The binder covered a largely hydrophobic surface of a bacterial ApeI dehydratase-like domain-containing protein, made up of short helical segments, neighboring loops and an exposed strand edge. All structures and outcomes were computed, and none was confirmed by experiment.

Target sequence: MIKHPKLLASEISADKSECILEIYIPKEIIFFLGHFADTPILPGVVQVDWAIYFSEKLMDINKNNIRDIPQVKFTQVIFPDTQLFLSLKRENNKIRFRYFDEINIYSLGIFKI

Starting sequence of the 67-residue minibinder: QIPPFPPGSDLEEYLFQGPARAAREPPRGVTPTLRMERGDIIARDSDGREYIVTPEVVLAARQEARR

Structure prediction before any mutation:
């Protein structure tokens, strides 16, 4: 079962404070199941979970130290088989994430580390 | 024990991007607050009730309910 997007490319700054990922979201991602009916849409909380997942894998973040997620905004739905970017930027004790492509912003948020 | 997120609430529509095709503002007085606890994402509604909204947990709870 597929739970994570395919990582097509990554650019990670030398100090690991900035990360830009190009990802592909296959229709086989299990979180599309039953969400919803005839129109599969990637759940918003999955986007948050993936941002945390990549920050742990790529930016030396200990997931267990995260307590607060003070901002989350979903601006445009993400459909299956979408190719887009995820940016992660560390600013002091926060990580800012954005999902976007050349013309759209899909979601954004902040979690504290 | 924090329960899994119940389906059909206004908070579900916001956090899971319900059937609407565009982002929605949260309902007035229902501002979702999110936190992490032991690897889970926890949402708190305006009544102070907390729910596990971790994707895998919610998916598993929905599959159990379908049986």
């Amino acid at each position: 079962m597929i739970k994570h997007p395919k990582l097509l490319a990554s650019e990670i700054s030398a100090d690991k404070s900035e990360c830009i990922l190009e990802i592909y979201i296959p229709k086989e991602i299990i979180f599309f199941l039953g969400h919803f009916a005839d129109t599969p849409i990637l759940p918003g909380v999955v986007q948050v979970d993936w941002a945390i997942y990549f920050s742990e894998k790529l930016m030396d973040i200990n997931k267990n130290n995260i307590r607060d997620i003070p901002q989350v905004k979903f601006t445009q739905v993400i459909f299956p088989d979408t190719q887009l970017f995820l940016s992660l930027k560390r600013e002091n004790n926060k990580i800012r994430f954005r999902y976007f492509d050349e013309i759209n912003i899909y979601s954004l948020g902040i979690f504290k580390i | 024990q924090i329960p899994p997120f119940p389906p059909g609430s206004d908070l579900e529509e916001y956090l899971f991007q319900g059937p609407a095709r565009a982002a929605r503002e949260p309902p007035r007085g229902v501002t979702p607050t999110l936190r992490m606890e032991r690897g889970d994402i926890i949402a708190r509604d305006s009544d102070g009730r907390e729910y596990i909204v971790t994707p895998e947990v919610v998916l598993a709870a929905r599959q159990e309910a379908r049986r």

Each mutant was built from and compared with the current lead, initially the starting design. Mutated residues always belong to the binder.

## Mutant 1: position 62

As a result of Arg62 to Tyr, predicted affinity was gained. Arg62, in helix 3, had only grazed target His35, whereas tyrosine packed against target Gly34, His35 and Phe36. Binder Leu59 also reached target Leu33. A flat ring probably suited this aromatic loop better than a flexible, charged chain. This mutant became the current lead.

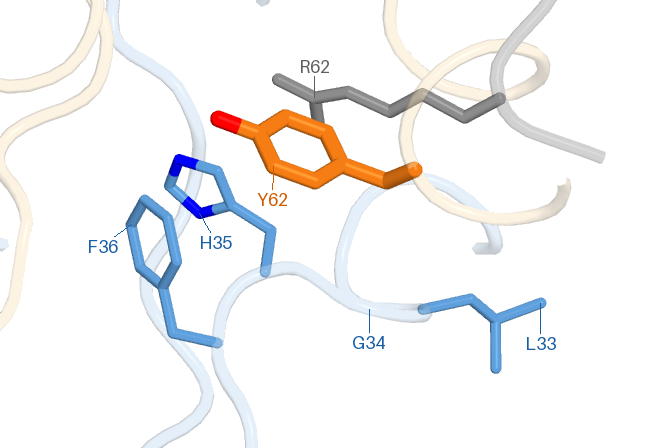
Arg62 to Tyr beside target Leu33 to Phe36, with the old side chain gray, the new one orange and target residues blue. Here and below, any dashes link polar atoms that lie close in one sampled model; the text follows the consensus of the predictions, so the two can differ.

## Mutant 2: positions 36 and 59

The mutant combining Met36 to Trp and Leu59 to Trp was predicted to bind far less strongly than the current lead. Met36, in strand 1, had nestled against target Ile52, Ile66 and Ile69, and Leu59, in helix 3, against target Ile30, Phe31 and Leu33. No reliable complex emerged. Either bulky ring may have overfilled its site.

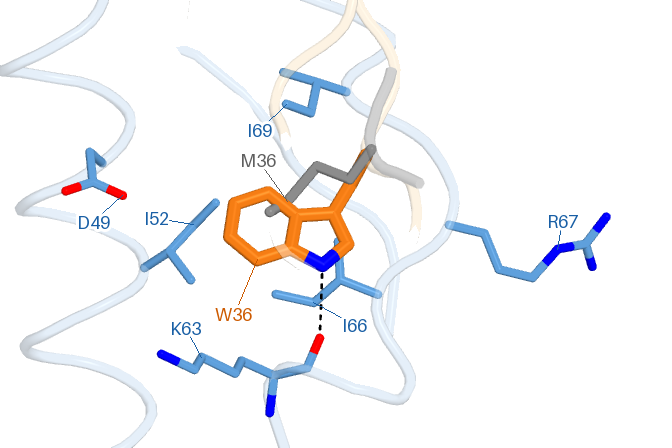
Met36 to Trp among target Ile52, Ile66, Arg67 and Ile69.

## Mutant 3: position 15

In the Leu15 to Thr mutant, the binder's modelled hold was much weaker. Leu15, in helix 1, had formed a backbone hydrogen bond with target Gly44, and the mutant could not be placed with confidence. Threonine favors helices less than leucine and may have disturbed that backbone geometry.

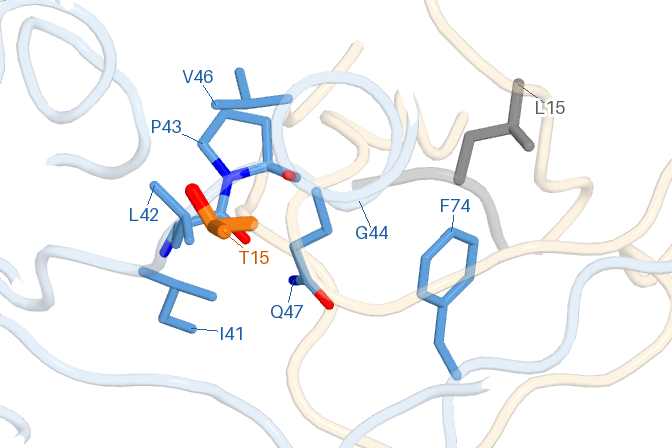
Leu15 to Thr, overlaid on the earlier pose, near target Pro43, Gly44 and Phe74.

## Mutant 4: positions 34 and 41

For Leu34 to Pro with Ile41 to Leu, predicted binding moved sharply downward. Leu34, in strand 1, had contacted target Ile69 and Val72, and Ile41, in strand 2, target Val45. The mutant's placement was uncertain. Proline lacks the amide hydrogen used in strand pairing and was a plausible cause, although neither mutation was tested alone.

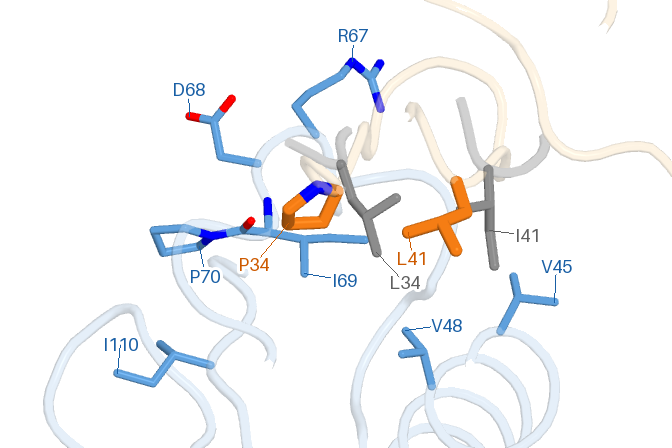
Leu34 to Pro and Ile41 to Leu, overlaid on the earlier pose, near target Val45, Val48 and Ile69.

## Mutant 5: positions 18 and 32

With Gly18 to Ser and Pro32 to Val, both in loops, computed binding came out stronger. Position 18 remained peripheral, but Val32 packed and formed a backbone hydrogen bond with target Val72, where proline had made no lasting contact. Binder Thr33 also bonded to the backbone of target Pro70. Replacing proline plausibly extended the pairing along the target's strand edge, though its effect was not isolated. Both mutations entered the current lead.

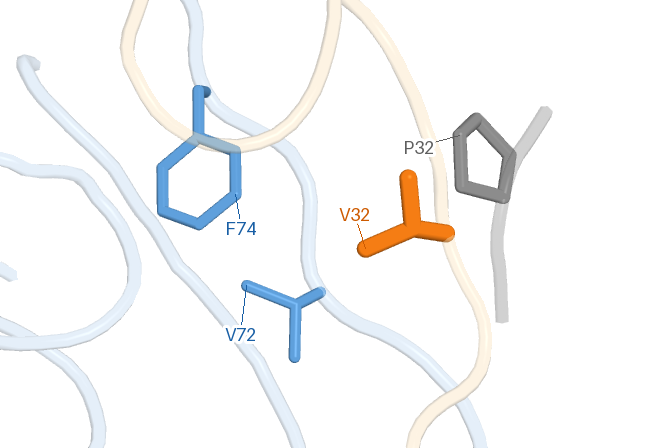
Pro32 to Val beside target Val72 and Phe74, with the old binder overlaid on the new pose.

## Mutant 6: position 17

Gln17 to Phe left predicted binding essentially unaffected. This loop glutamine had hydrogen-bonded to target Gln47 and the Gln76 backbone while touching target Phe74 and Val77. Phenylalanine instead lay against target Thr75, Gln76 and Val77, so its packing may have offset the lost bonds. The current lead was retained.

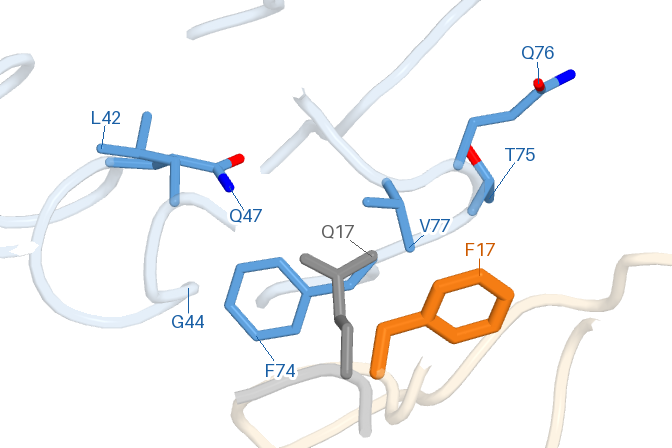
Gln17 to Phe near target Gln47 and Phe74 to Val77.

## Mutant 7: position 62

Tyr62 to Met cost the binder predicted affinity. Methionine kept the contact with target Phe36 but lost those with Gly34 and His35, suggesting that this loop called for a broad ring and that hydrophobicity alone was insufficient.

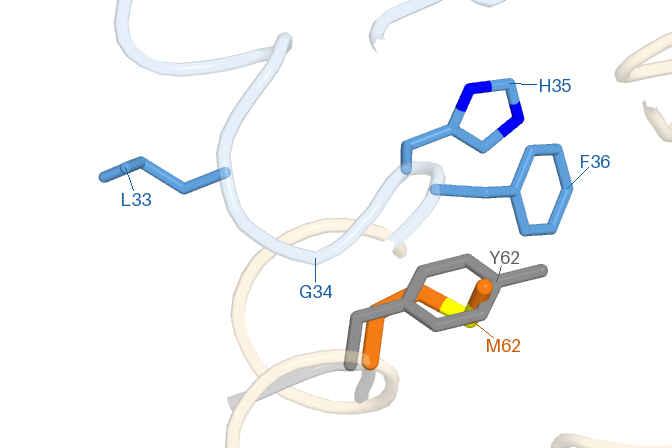
Tyr62 to Met beside target Gly34, His35 and Phe36.

## Mutant 8: positions 35 and 62

The mutant carrying Arg35 to Ile and Tyr62 to Gly appeared, in the model, to bind far less strongly. Position 35, in strand 1, stayed marginal to the interface. Gly62 gave up all the tyrosine's packing, and binder Val32 lost its bond to target Val72. Losing the ring probably contributed, consistent with the methionine result.

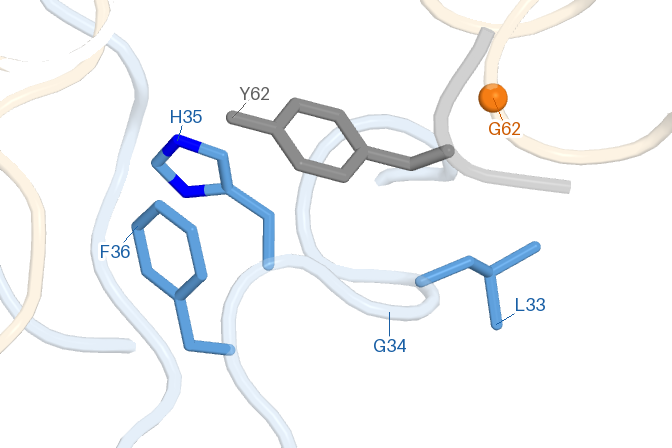
Tyr62 to Gly beside target Gly34, His35 and Phe36.

## Mutant 9: positions 19, 36 and 56

With Pro19 to Asp, Met36 to Leu and Glu56 to Asp, the predicted hold was weaker. The loop residue Asp19 lost proline's packing against target Phe36, Thr39 and Ile41. Leu36 preserved most of methionine's contacts. In helix 3, Asp56 kept the salt bridge to target Lys3 but no longer reached Phe31. Reduced nonpolar contact may explain the decline, which could not be assigned to one mutation.

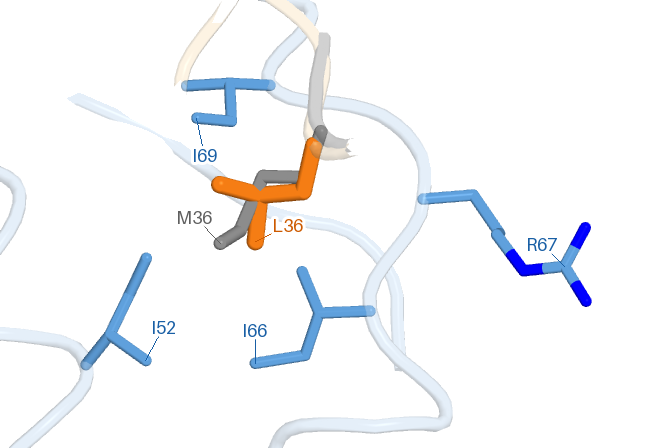
Met36 to Leu among target Ile52, Ile66, Arg67 and Ile69.

## Mutant 10: position 34

Leu34 to His sent computed binding steeply downward. Histidine kept the packing and backbone bond with target Ile69 and also touched target Val72, but binder Val32 and Thr33 each lost a contact. A polar ring may have fitted poorly in this aliphatic patch and unsettled its neighbors.

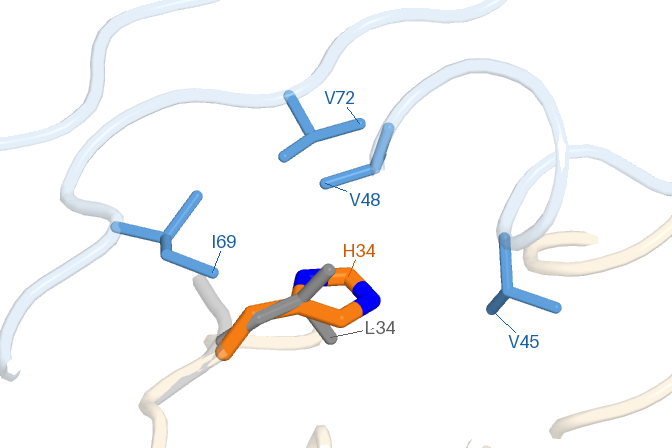
Leu34 to His among target Val45, Val48, Ile69 and Val72.

## Mutant 11: position 30

With Val30 to Ile, predicted binding came out about equal to that of the current lead, which was kept. Valine's backbone bond to target Phe74 disappeared, and isoleucine only brushed target Val72 to Phe74. That loop bond seemed dispensable.

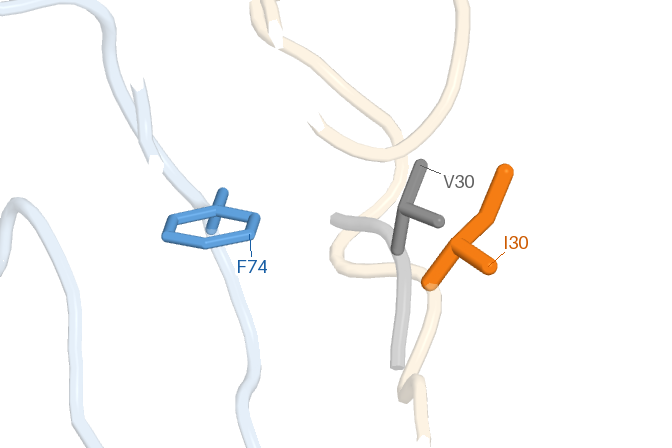
Val30 to Ile beside target Phe74.

## Mutant 12: position 35

Modelled binding was greatly diminished by Arg35 to Asp, and no dependable pose was found. Arginine had scarcely touched target Arg67 and Ile69, so its contacts did not explain the loss. Repulsion from target Asp68 or a destabilized strand 1 remained possible.

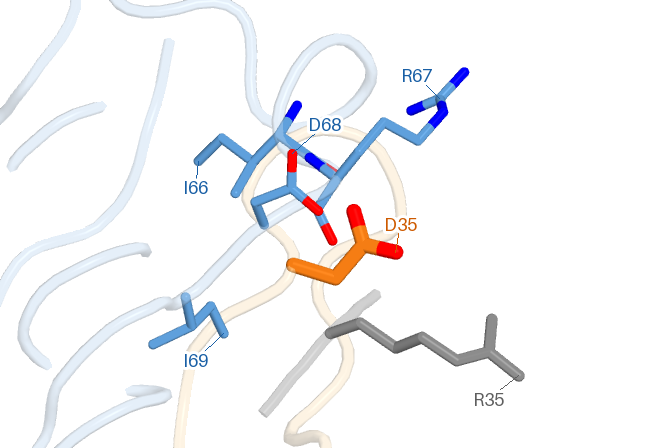
Arg35 to Asp, overlaid on the earlier pose, near target Ile66 to Ile69.

## Mutant 13: positions 17 and 41

Following Gln17 to Val and Ile41 to Lys, much predicted affinity was lost. Valine kept glutamine's packing on target Phe74 and Val77 but neither hydrogen bond. Lys41 traded contact with target Val45 for Val48, Ile69 and a salt bridge to Asp49. That bridge may not have repaid the cost of placing charge among nonpolar residues, although Val17 could also have contributed.

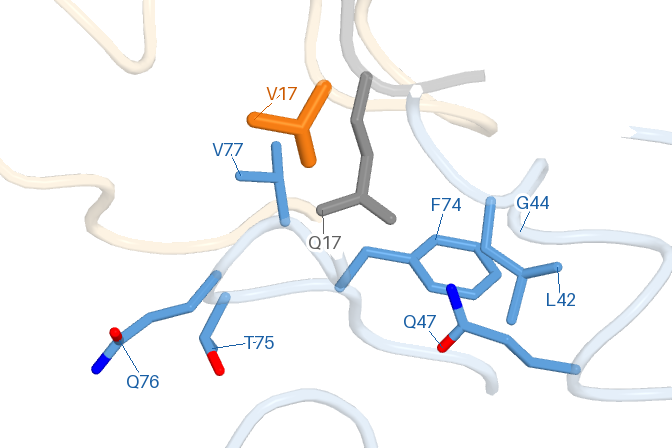
Gln17 to Val near target Gln47, Phe74, Gln76 and Val77.

## Mutant 14: positions 16, 18 and 30

The mutant with Phe16 to Gly, Ser18 to Met and Val30 to Ile was predicted to bind more strongly. Phe16 had packed against target His35, Pro43 and Val45, whereas all three new residues made only glancing contacts. Binder Gln17 moved from target Phe74 and Val77 to His35 and Pro43, and binder Ala23 reached target Thr39. Since Ile30 alone had been neutral, the gain probably came from reshaping the loop at positions 16 to 18. This became the current lead.

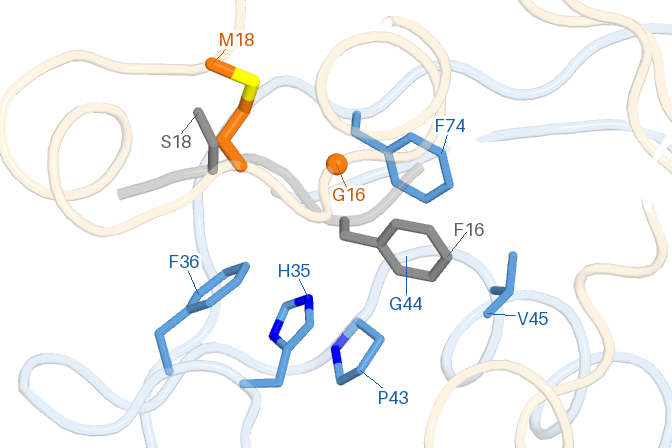
Phe16 to Gly and Ser18 to Met near target His35, Phe36, Pro43 and Val45.

## Mutant 15: positions 14, 20 and 59

In the mutant with Tyr14 to Phe, Ala20 to Lys and Leu59 to Thr, the computed hold was far weaker. Phe14, in helix 1, gained contacts with target Gly44, Val45 and Phe74, but binder Leu15 lost its bond to Gly44. Position 20, in helix 2, stayed off the interface. Thr59 kept target Phe31 but lost Ile30 and Leu33, and may have been too small and polar for that patch.

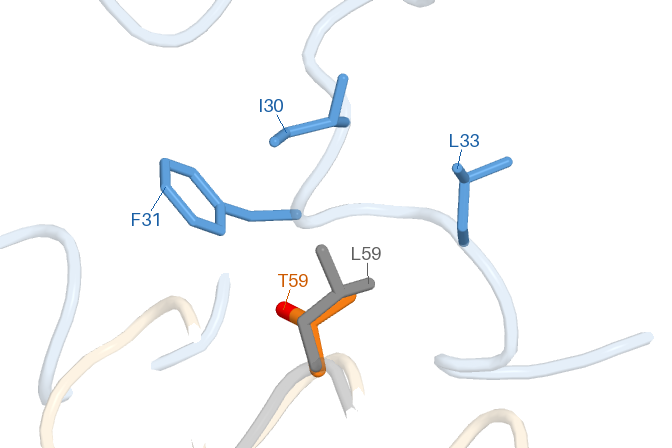
Leu59 to Thr beside target Ile30, Phe31 and Leu33.

## Mutant 16: positions 16 and 19

For Gly16 to Phe with Pro19 to Arg, the predicted change in binding was large and downward. The restored phenylalanine packed against target His35, Phe36 and Pro43, while binder Gln17 returned to target Phe74 and Val77. Arg19 lost proline's contact with target Phe36. Both reversal of the loop rearrangement and loss of the proline may have mattered.

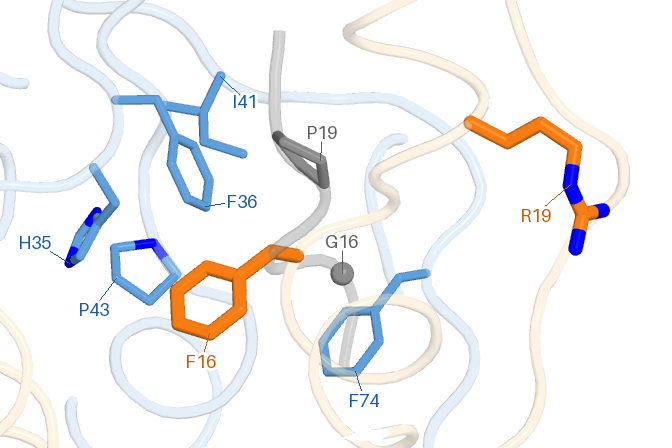
Gly16 to Phe and Pro19 to Arg near target His35, Phe36 and Pro43.

## Final design and target preferences

Mutant 14 was the best design overall, with a confidently modelled interface and far stronger predicted binding than the start. It carried Phe16 to Gly, Gly18 to Met, Val30 to Ile, Pro32 to Val and Arg62 to Tyr.

Final sequence: QIPPFPPGSDLEEYLGQMPARAAREPPRGITVTLRMERGDIIARDSDGREYIVTPEVVLAAYQEARR

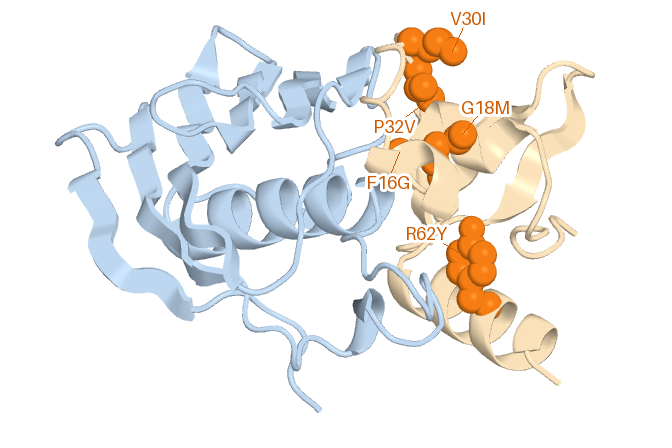
The final complex, with the target pale blue, the binder pale orange and side chains differing from the start as orange spheres.

The predictions favored backbone pairing along target Arg67 to Phe74, supplied by binder Gly29, Val32, Leu34 and Met36, with aliphatic or methionine side chains at positions 34 and 36 facing the target's isoleucines. On helix 3, they favored an aromatic ring at 62 against target Gly34 to Phe36 and leucine at 59 against target Ile30, Phe31 and Leu33. Binder Pro55 covered target Phe31 and Val45, and Glu56 paired with target Lys3. Leu15 beside target Gly44, followed by a loop containing Gly16 and Pro19, completed the preferred interface.

Single mutations argued against threonine at 15, histidine at 34, aspartate at 35 and methionine at 62. With less certainty, combined mutations argued against proline at 32 or 34, tryptophan at 36 or 59, threonine at 59, and charged residues at 19 or 41.